The target is a DUF4440 domain-containing protein from Gammaproteobacteria.

Target sequence: MNRFVKEVFDAHVLIQRWFSDSAAPGQVCDELLARFSPAYSMVTITGHRLDHPALCAFFRAQRGAKSGLKIEVEKPVVIAESEKGAVVAYQERQQLPGQPVTLRYSTVVFVVNAEGKILWRHLHETPAA

Starting binder: QNNKRYNRREAREELEKLVSLLPEKDAREVERLYEELVRAGLSDNEIVEEAEKDAFKKLAKYF

The two are predicted to dock like this:
Amino acid sequence: MNRFVKEVFDAHVLIQRWFSDSAAPGQVCDELLARFSPAYSMVTITGHRLDHPALCAFFRAQRGAKSGLKIEVEKPVVIAESEKGAVVAYQERQQLPGQPVTLRYSTVVFVVNAEGKILWRHLHETPAA
Amino acid sequence: QNNKRYNRREAREELEKLVSLLPEKDAREVERLYEELVRAGLSDNEIVEEAEKDAFKKLAKYF
């Protein structure tokens, strides 16, 4: 498995655990947030831009906020790759108990830091039609 | 969580930044809650804490 594709999956395991489980230990959020560059930015499915401080504040508030959340990452495609980063497109399927499944299309830009760690640099998401 | 807010102006500025990340309808609902809590006579810290909690709950719908 491509290491950037693996990072997409691994980050979403932590997201699911943190959002779905009110008993998740705080280390889950710490590990999740450590994957993001201090320069991170994103465009949300509503077209709003948020930066790294806003992401951190938001994620810290989300322990158990989506009880029973299931996330599936599907159809990852490496659009561009080098030793210093990548662009990966994928789709994200979400389901909450008793609610319809939702789908979004996501493009992530990764950078690799001086220590060789893969960091989320930018994310752009669009709801599926 | 803790009461370490610098002062009232800074706490409100942080709330306004969070609210700016919401669609207009959701933002207005958070603002309505804020005004309601002011009228109910809650302390500044209680008002900001409750409004932030509501704003984060609304934002979660889009993540």
């Amino acid at each position: 498995m491509n290491r950037f594709v693996k990072e997409v999956f691994d980050a979403h395991v932590l997201i699911q655990r943190w959002f779905s489980d009110s008993a998740a230990p705080g280390q889950v959020c710490d590990e999740l947030l450590a994957r993001f560059s201090p320069a991170y930015s994103m465009v949300t499915i509503t077209g709003h831009r948020l930066d790294h401080p806003a992401l951190c504040a938001f994620f810290r508030a989300q322990r158990g906020a989506k009880s029973g959340l299931k996330i599936e990452v599907e159809k990852p495609v490496v659009i561009a790759e080098s030793e210093k980063g990548a662009v990966v497109a994928y789709q994200e399927r979400q389901q909450l108990p008793g609610q319809p499944v939702t789908l979004r299309y996501s493009t992530v830009v990764f950078v690799v830091n001086a220590e060789g760690k893969i960091l989320w640099r930018h994310l752009h998401e669009t709801p599926a039609a | 969580q803790n009461n370490k807010r610098y002062n009232r102006r800074e706490a409100r500025e942080e709330l306004e930044k969070l609210v700016s990340l919401l669609p207009e309808k959701d933002a207005r609902e958070v603002e309505r809650l804020y005004e309601e809590l002011v009228r109910a006579g809650l302390s500044d810290n209680e008002i900001v804490e409750e409004a932030e909690k509501d704003a984060f709950k609304k934002l979660a719908k889009y993540f």

All structures and binding outcomes here are predictions from a modelled interface, not measurements.

## Candidate 1: F63→A

The binder's last residue, F63, lies against target M42, T44, L50 and F58, with backbone hydrogen bonds to Q94 and R104. According to the structural model, F63→A decreases binding. Alanine keeps those bonds and touches target F19 and F58, but loses M42, T44 and L50, while binder A60 loses its contact with F58. A methyl group probably fills too little of this largely hydrophobic site.

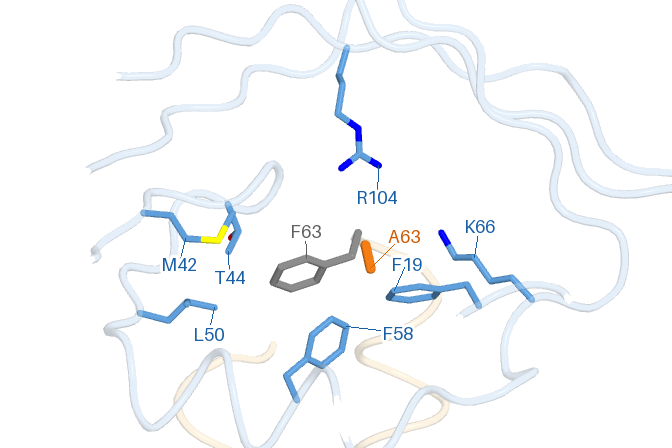
F63→A near target M42, T44, L50 and F58, with the old side chain gray, the new one orange and target residues blue. Only one of the repeated predictions is pictured each time, with dashes for its possible hydrogen bonds; the discussion ignores those that don't recur across predictions.

## Candidate 2: F56→S

F56, in the binder's third helix, rests on target A57, F58 and A61. With serine here, the binder is predicted to bind far less strongly. The model cannot place it reliably, perhaps because a small polar group leaves that nonpolar patch uncovered.

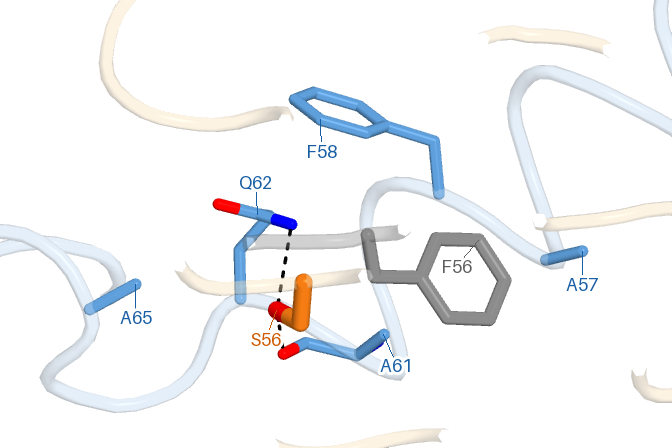
F56→S beside target A57, F58 and A61.

## Candidate 3: F63→T

Threonine replaces the binder ring that meets target M42, T44, L50 and F58. Computationally, this compares very unfavorably with the baseline, still the starting design. No dependable pose emerges. Threonine lacks the ring's reach, and its branching and hydroxyl may fit more awkwardly than alanine.

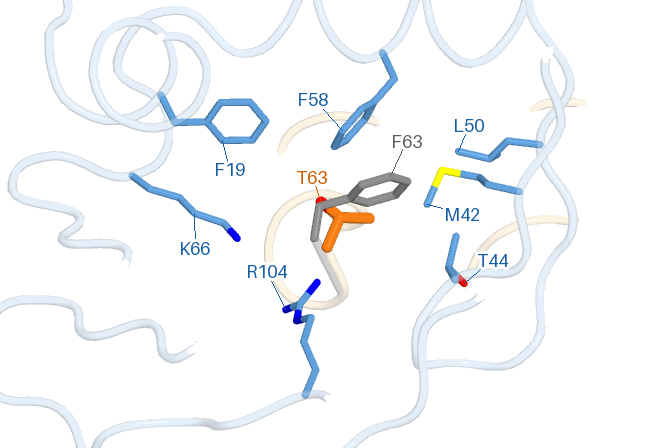
F63→T among target M42, T44, L50 and F58.

## Candidate 4: P23→N

P23, in the loop after the binder's first helix, touches target T46 and H48. In the model, P23→N sharply decreases binding and leaves the docking uncertain. Proline restricts the backbone, so it may hold the loop in a shape that suits the target.

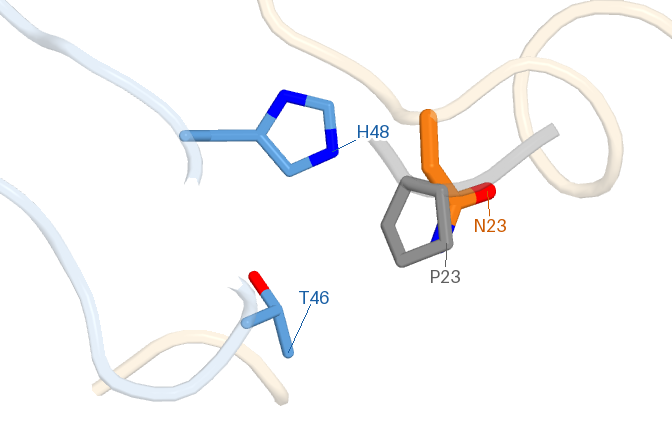
P23→N beside target T46 and H48.

## Candidate 5: F56→V

Valine replaces the binder phenylalanine covering target A57, F58 and A61. The binder is expected to bind much less strongly, and its position is unresolved. Hydrophobicity alone seems insufficient: valine is short, and also a poor helix former.

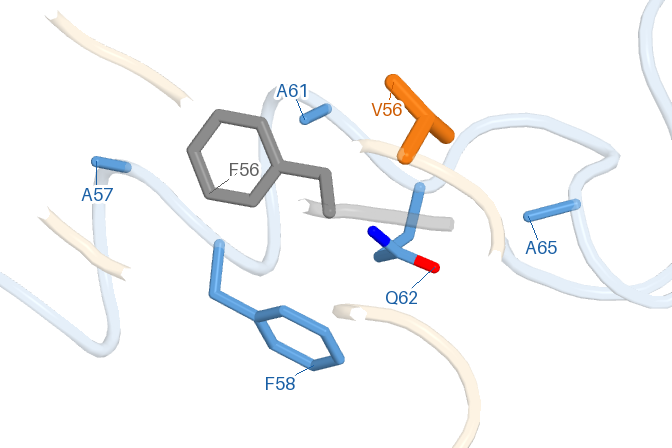
F56→V beside target A57, F58 and A61.

## Candidate 6: K17→I

K17, in the binder's first helix, has no consistent target contact in the baseline. Computationally, K17→I binds less well, with no trustworthy pose. The baseline contacts do not explain this, though removing a positive charge near target D51 could contribute.

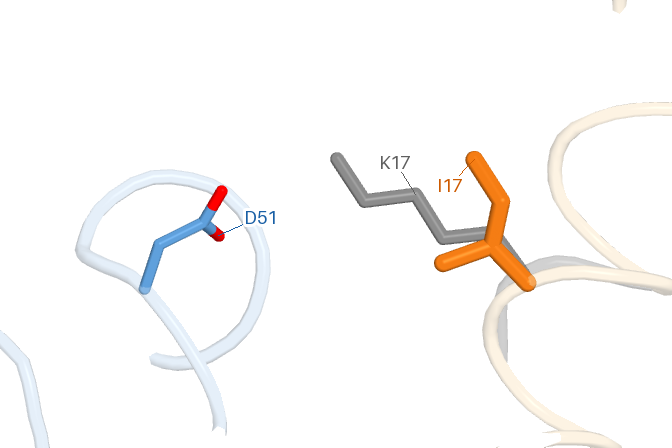
K17→I near target D51, with the variant overlaid on the baseline pose.

## Candidate 7: P23→Y

Tyrosine replaces the binder proline that sits against target T46 and H48. The model predicts a large drop in binding and gives no settled arrangement. Since asparagine fares similarly, the loss of proline's compact, rigid ring is the likelier cause.

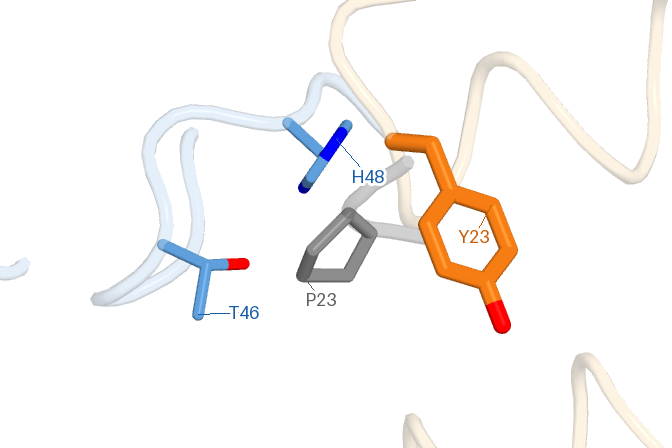
P23→Y beside target T46 and H48.

## Candidate 8: Y62→F

Y62, late in the binder's third helix, leans on target I45 and T46. With phenylalanine, the binder is predicted to bind far more weakly, and its placement is doubtful. Only the hydroxyl is removed, which suggests a polar role that the baseline contacts do not reveal.

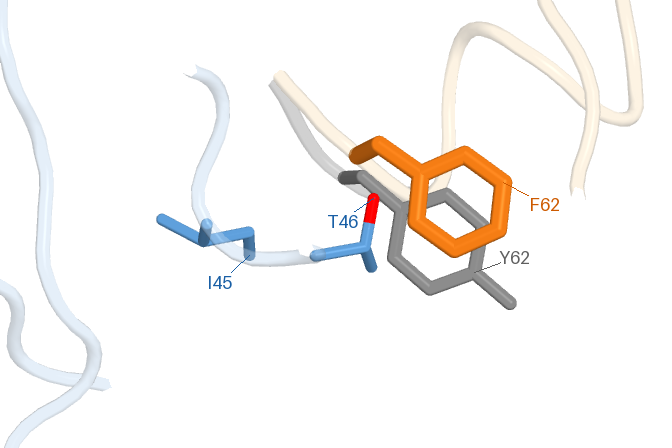
Y62→F beside target I45 and T46.

## Candidate 9: Y62→V

Valine replaces the binder tyrosine at the target's I45 and T46 loop. Its computed binding falls well short of the baseline, without a credible pose. Valine lacks the hydroxyl, as phenylalanine does, and probably gives up the ring's packing too.

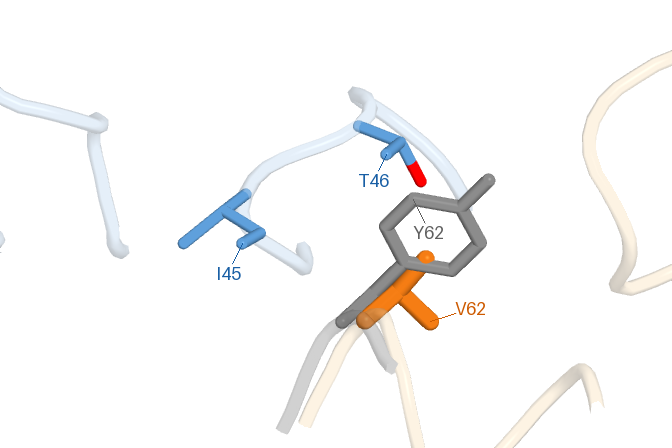
Y62→V beside target I45 and T46.

## Candidate 10: F56→A

This mutation trims the binder side chain over target A57, F58 and A61 to a methyl group. According to the model, it greatly decreases binding and leaves the complex ill-defined. Alanine favors helices, so the missing ring explains the losses here better than helix stability does.

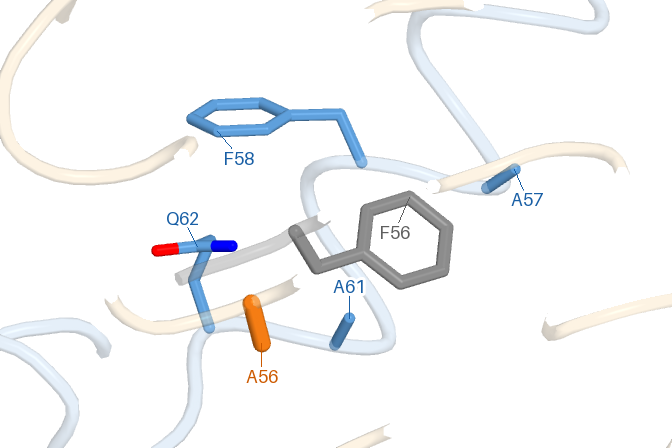
F56→A beside target A57, F58 and A61.

## Candidate 11: L15→A

L15, in the binder's first helix, makes no lasting contact with the target. With alanine here, the binder is predicted to bind much more strongly, and this becomes the baseline.

A15 stays clear of the target too, but binder F63 gains a contact with target F59, while binder F56 loses target A61. The effect appears indirect. A smaller side chain may let the helices settle differently and seat the terminal ring better, though the contacts do not establish this.

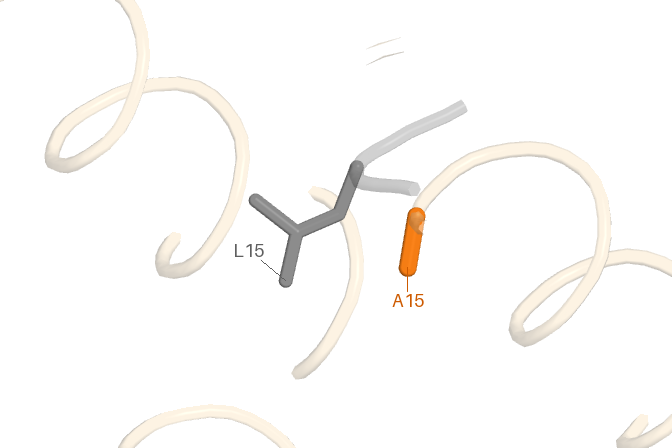
L15→A, with no target residue close enough to be drawn.

## Candidate 12: F63→D

In the baseline, now carrying A15, binder F63 touches target M42, T44, L50, F58 and F59. Computationally, F63→D binds far less favorably and cannot be placed with confidence. Beyond losing the ring, it brings a charge that is probably costly to bury among these residues.

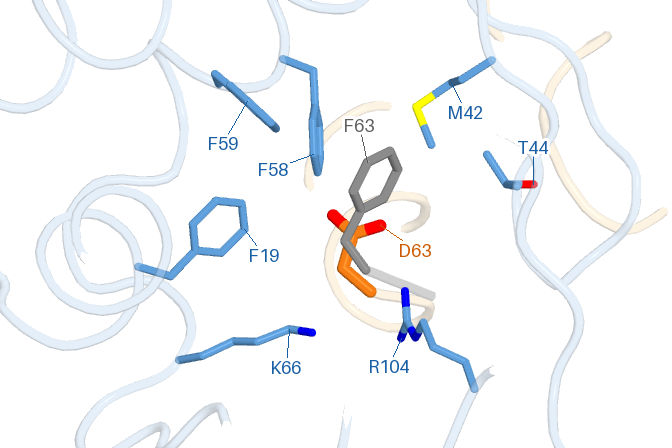
F63→D near target M42, T44, F58 and F59, overlaid on the baseline pose.

## Candidate 13: L22→D

Binder loop residue L22 hydrogen-bonds through its backbone to target H48. The model has L22→D decreasing binding steeply, with no reliable pose. Aspartate has the same backbone groups, so leucine's side chain may matter by packing within the binder and positioning the loop.

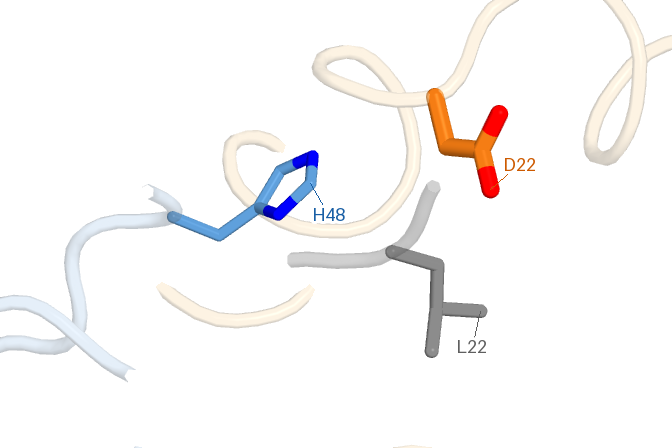
L22→D near target H48, overlaid on the baseline pose.

## Candidate 14: F56→R

Binder F56 now contacts target A57 and F58. With arginine in its place, binding is expected to be much weaker, and the docking is unclear. Arginine has length, but its flexible, charged side chain is presumably a poor substitute for a flat nonpolar ring.

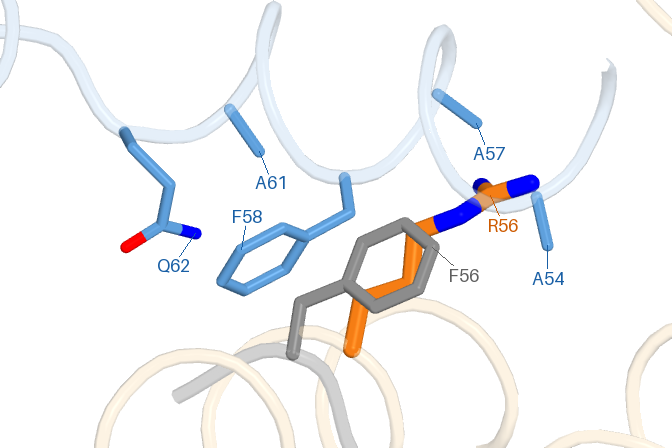
F56→R near target A54, A57 and F58.

## Candidate 15: S20→E

S20, late in the binder's first helix, only grazes target H48. Computationally, S20→E binds far worse than the baseline and yields no convincing pose. So slight a contact does not account for the result, though added bulk or charge could disturb the neighboring loop.

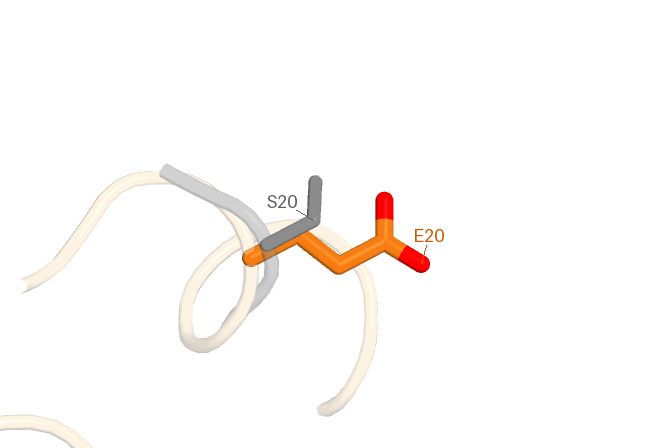
S20→E, with no target residue near enough to be shown.

## Candidate 16: A60→Q

A60, in the binder's third helix, sits against target F58 and makes a backbone hydrogen bond to K66. According to the model, A60→Q greatly reduces binding and leaves the binder's position in doubt. Glutamine may be too large for this close approach.

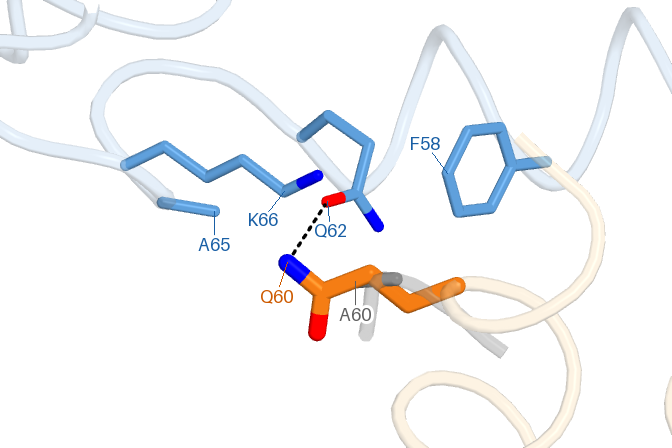
A60→Q near target F58, Q62 and K66.

## Candidate 17: L22→N

Asparagine replaces the binder leucine whose backbone bonds to target H48. The binder is predicted to bind far less strongly, with no well-defined pose. Neutral asparagine fares much like aspartate, pointing to the loss of leucine's nonpolar bulk rather than to charge.

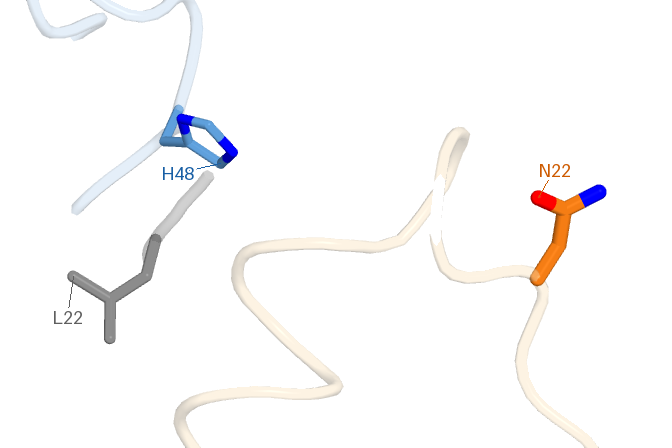
L22→N near target H48, overlaid on the baseline pose.

## Candidate 18: F63→Y

This mutation adds a hydroxyl to the binder ring lodged among target M42, T44, L50, F58 and F59. Computed binding is far poorer than the baseline's, and the pose is unreliable. The site may offer the hydroxyl neither room nor a hydrogen-bonding partner.

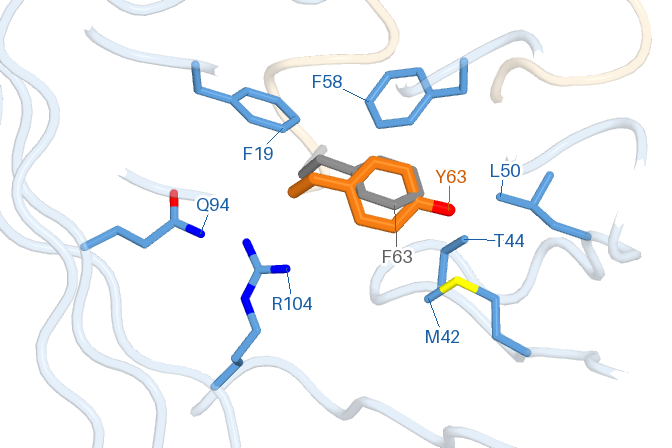
F63→Y among target M42, T44, L50 and F58.

## Candidate 19: L21→M

L21, at the end of the binder's first helix, rests on target L50. In the structural model, L21→M increases binding, and the mutation is kept. Methionine retains L50 and also reaches target A54. Its longer, unbranched side chain probably covers more of this nonpolar surface.

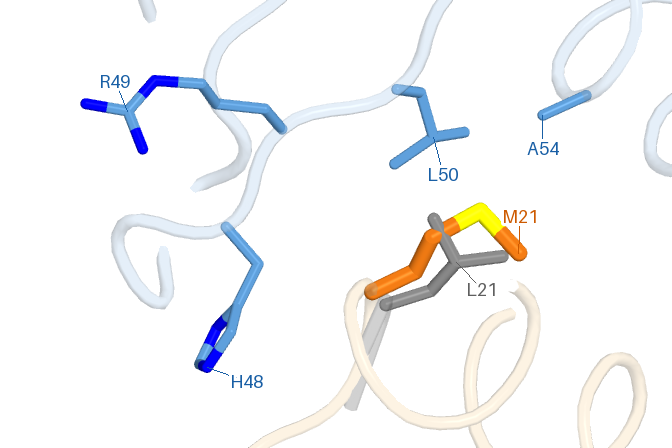
L21→M beside target H48, R49, L50 and A54.

## The resulting design

The best design carries L15→A and L21→M. It is predicted to bind far better than the start, with a confidently modelled interface.

Final binder: QNNKRYNRREAREEAEKLVSMLPEKDAREVERLYEELVRAGLSDNEIVEEAEKDAFKKLAKYF

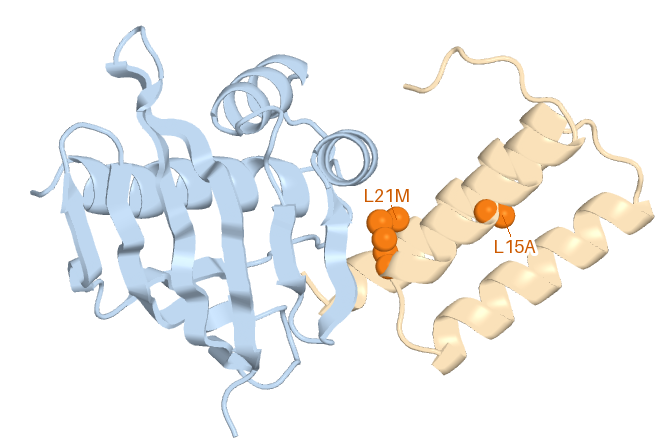
The final complex, with the target pale blue, the binder pale orange and the mutated side chains as orange spheres.

In this model, binder K17 forms a salt bridge with target D51, and the backbone of binder Y62 hydrogen-bonds to target R104. The salt bridge offers a possible reason for the weaker prediction with K17→I.

## What this target wants

The predictions favor a nonpolar surface fitted around target L50 and F58. At the binder's end, they favor phenylalanine at 63, with its ring among target M42, T44, L50, F58 and F59 and its backbone bonded to Q94 and R104. Binder F56, L59 and a small A60 cover target F58, and tyrosine with its hydroxyl intact is preferred at 62, beside target I45 and T46.

On the binder's first helix and loop, they favor lysine at 17 near target D51, methionine at 21 across L50 and A54, and leucine and proline at 22 and 23 along H48. Away from the interface, alanine is preferred to leucine at 15.

They disfavor smaller or charged replacements for either phenylalanine, a hydroxyl on the ring at 63, polar residues at 22, loss of proline at 23, glutamate at 20 and glutamine at 60. Most of these variants have no reliable pose, so the preferences are firmer than the explanations for them.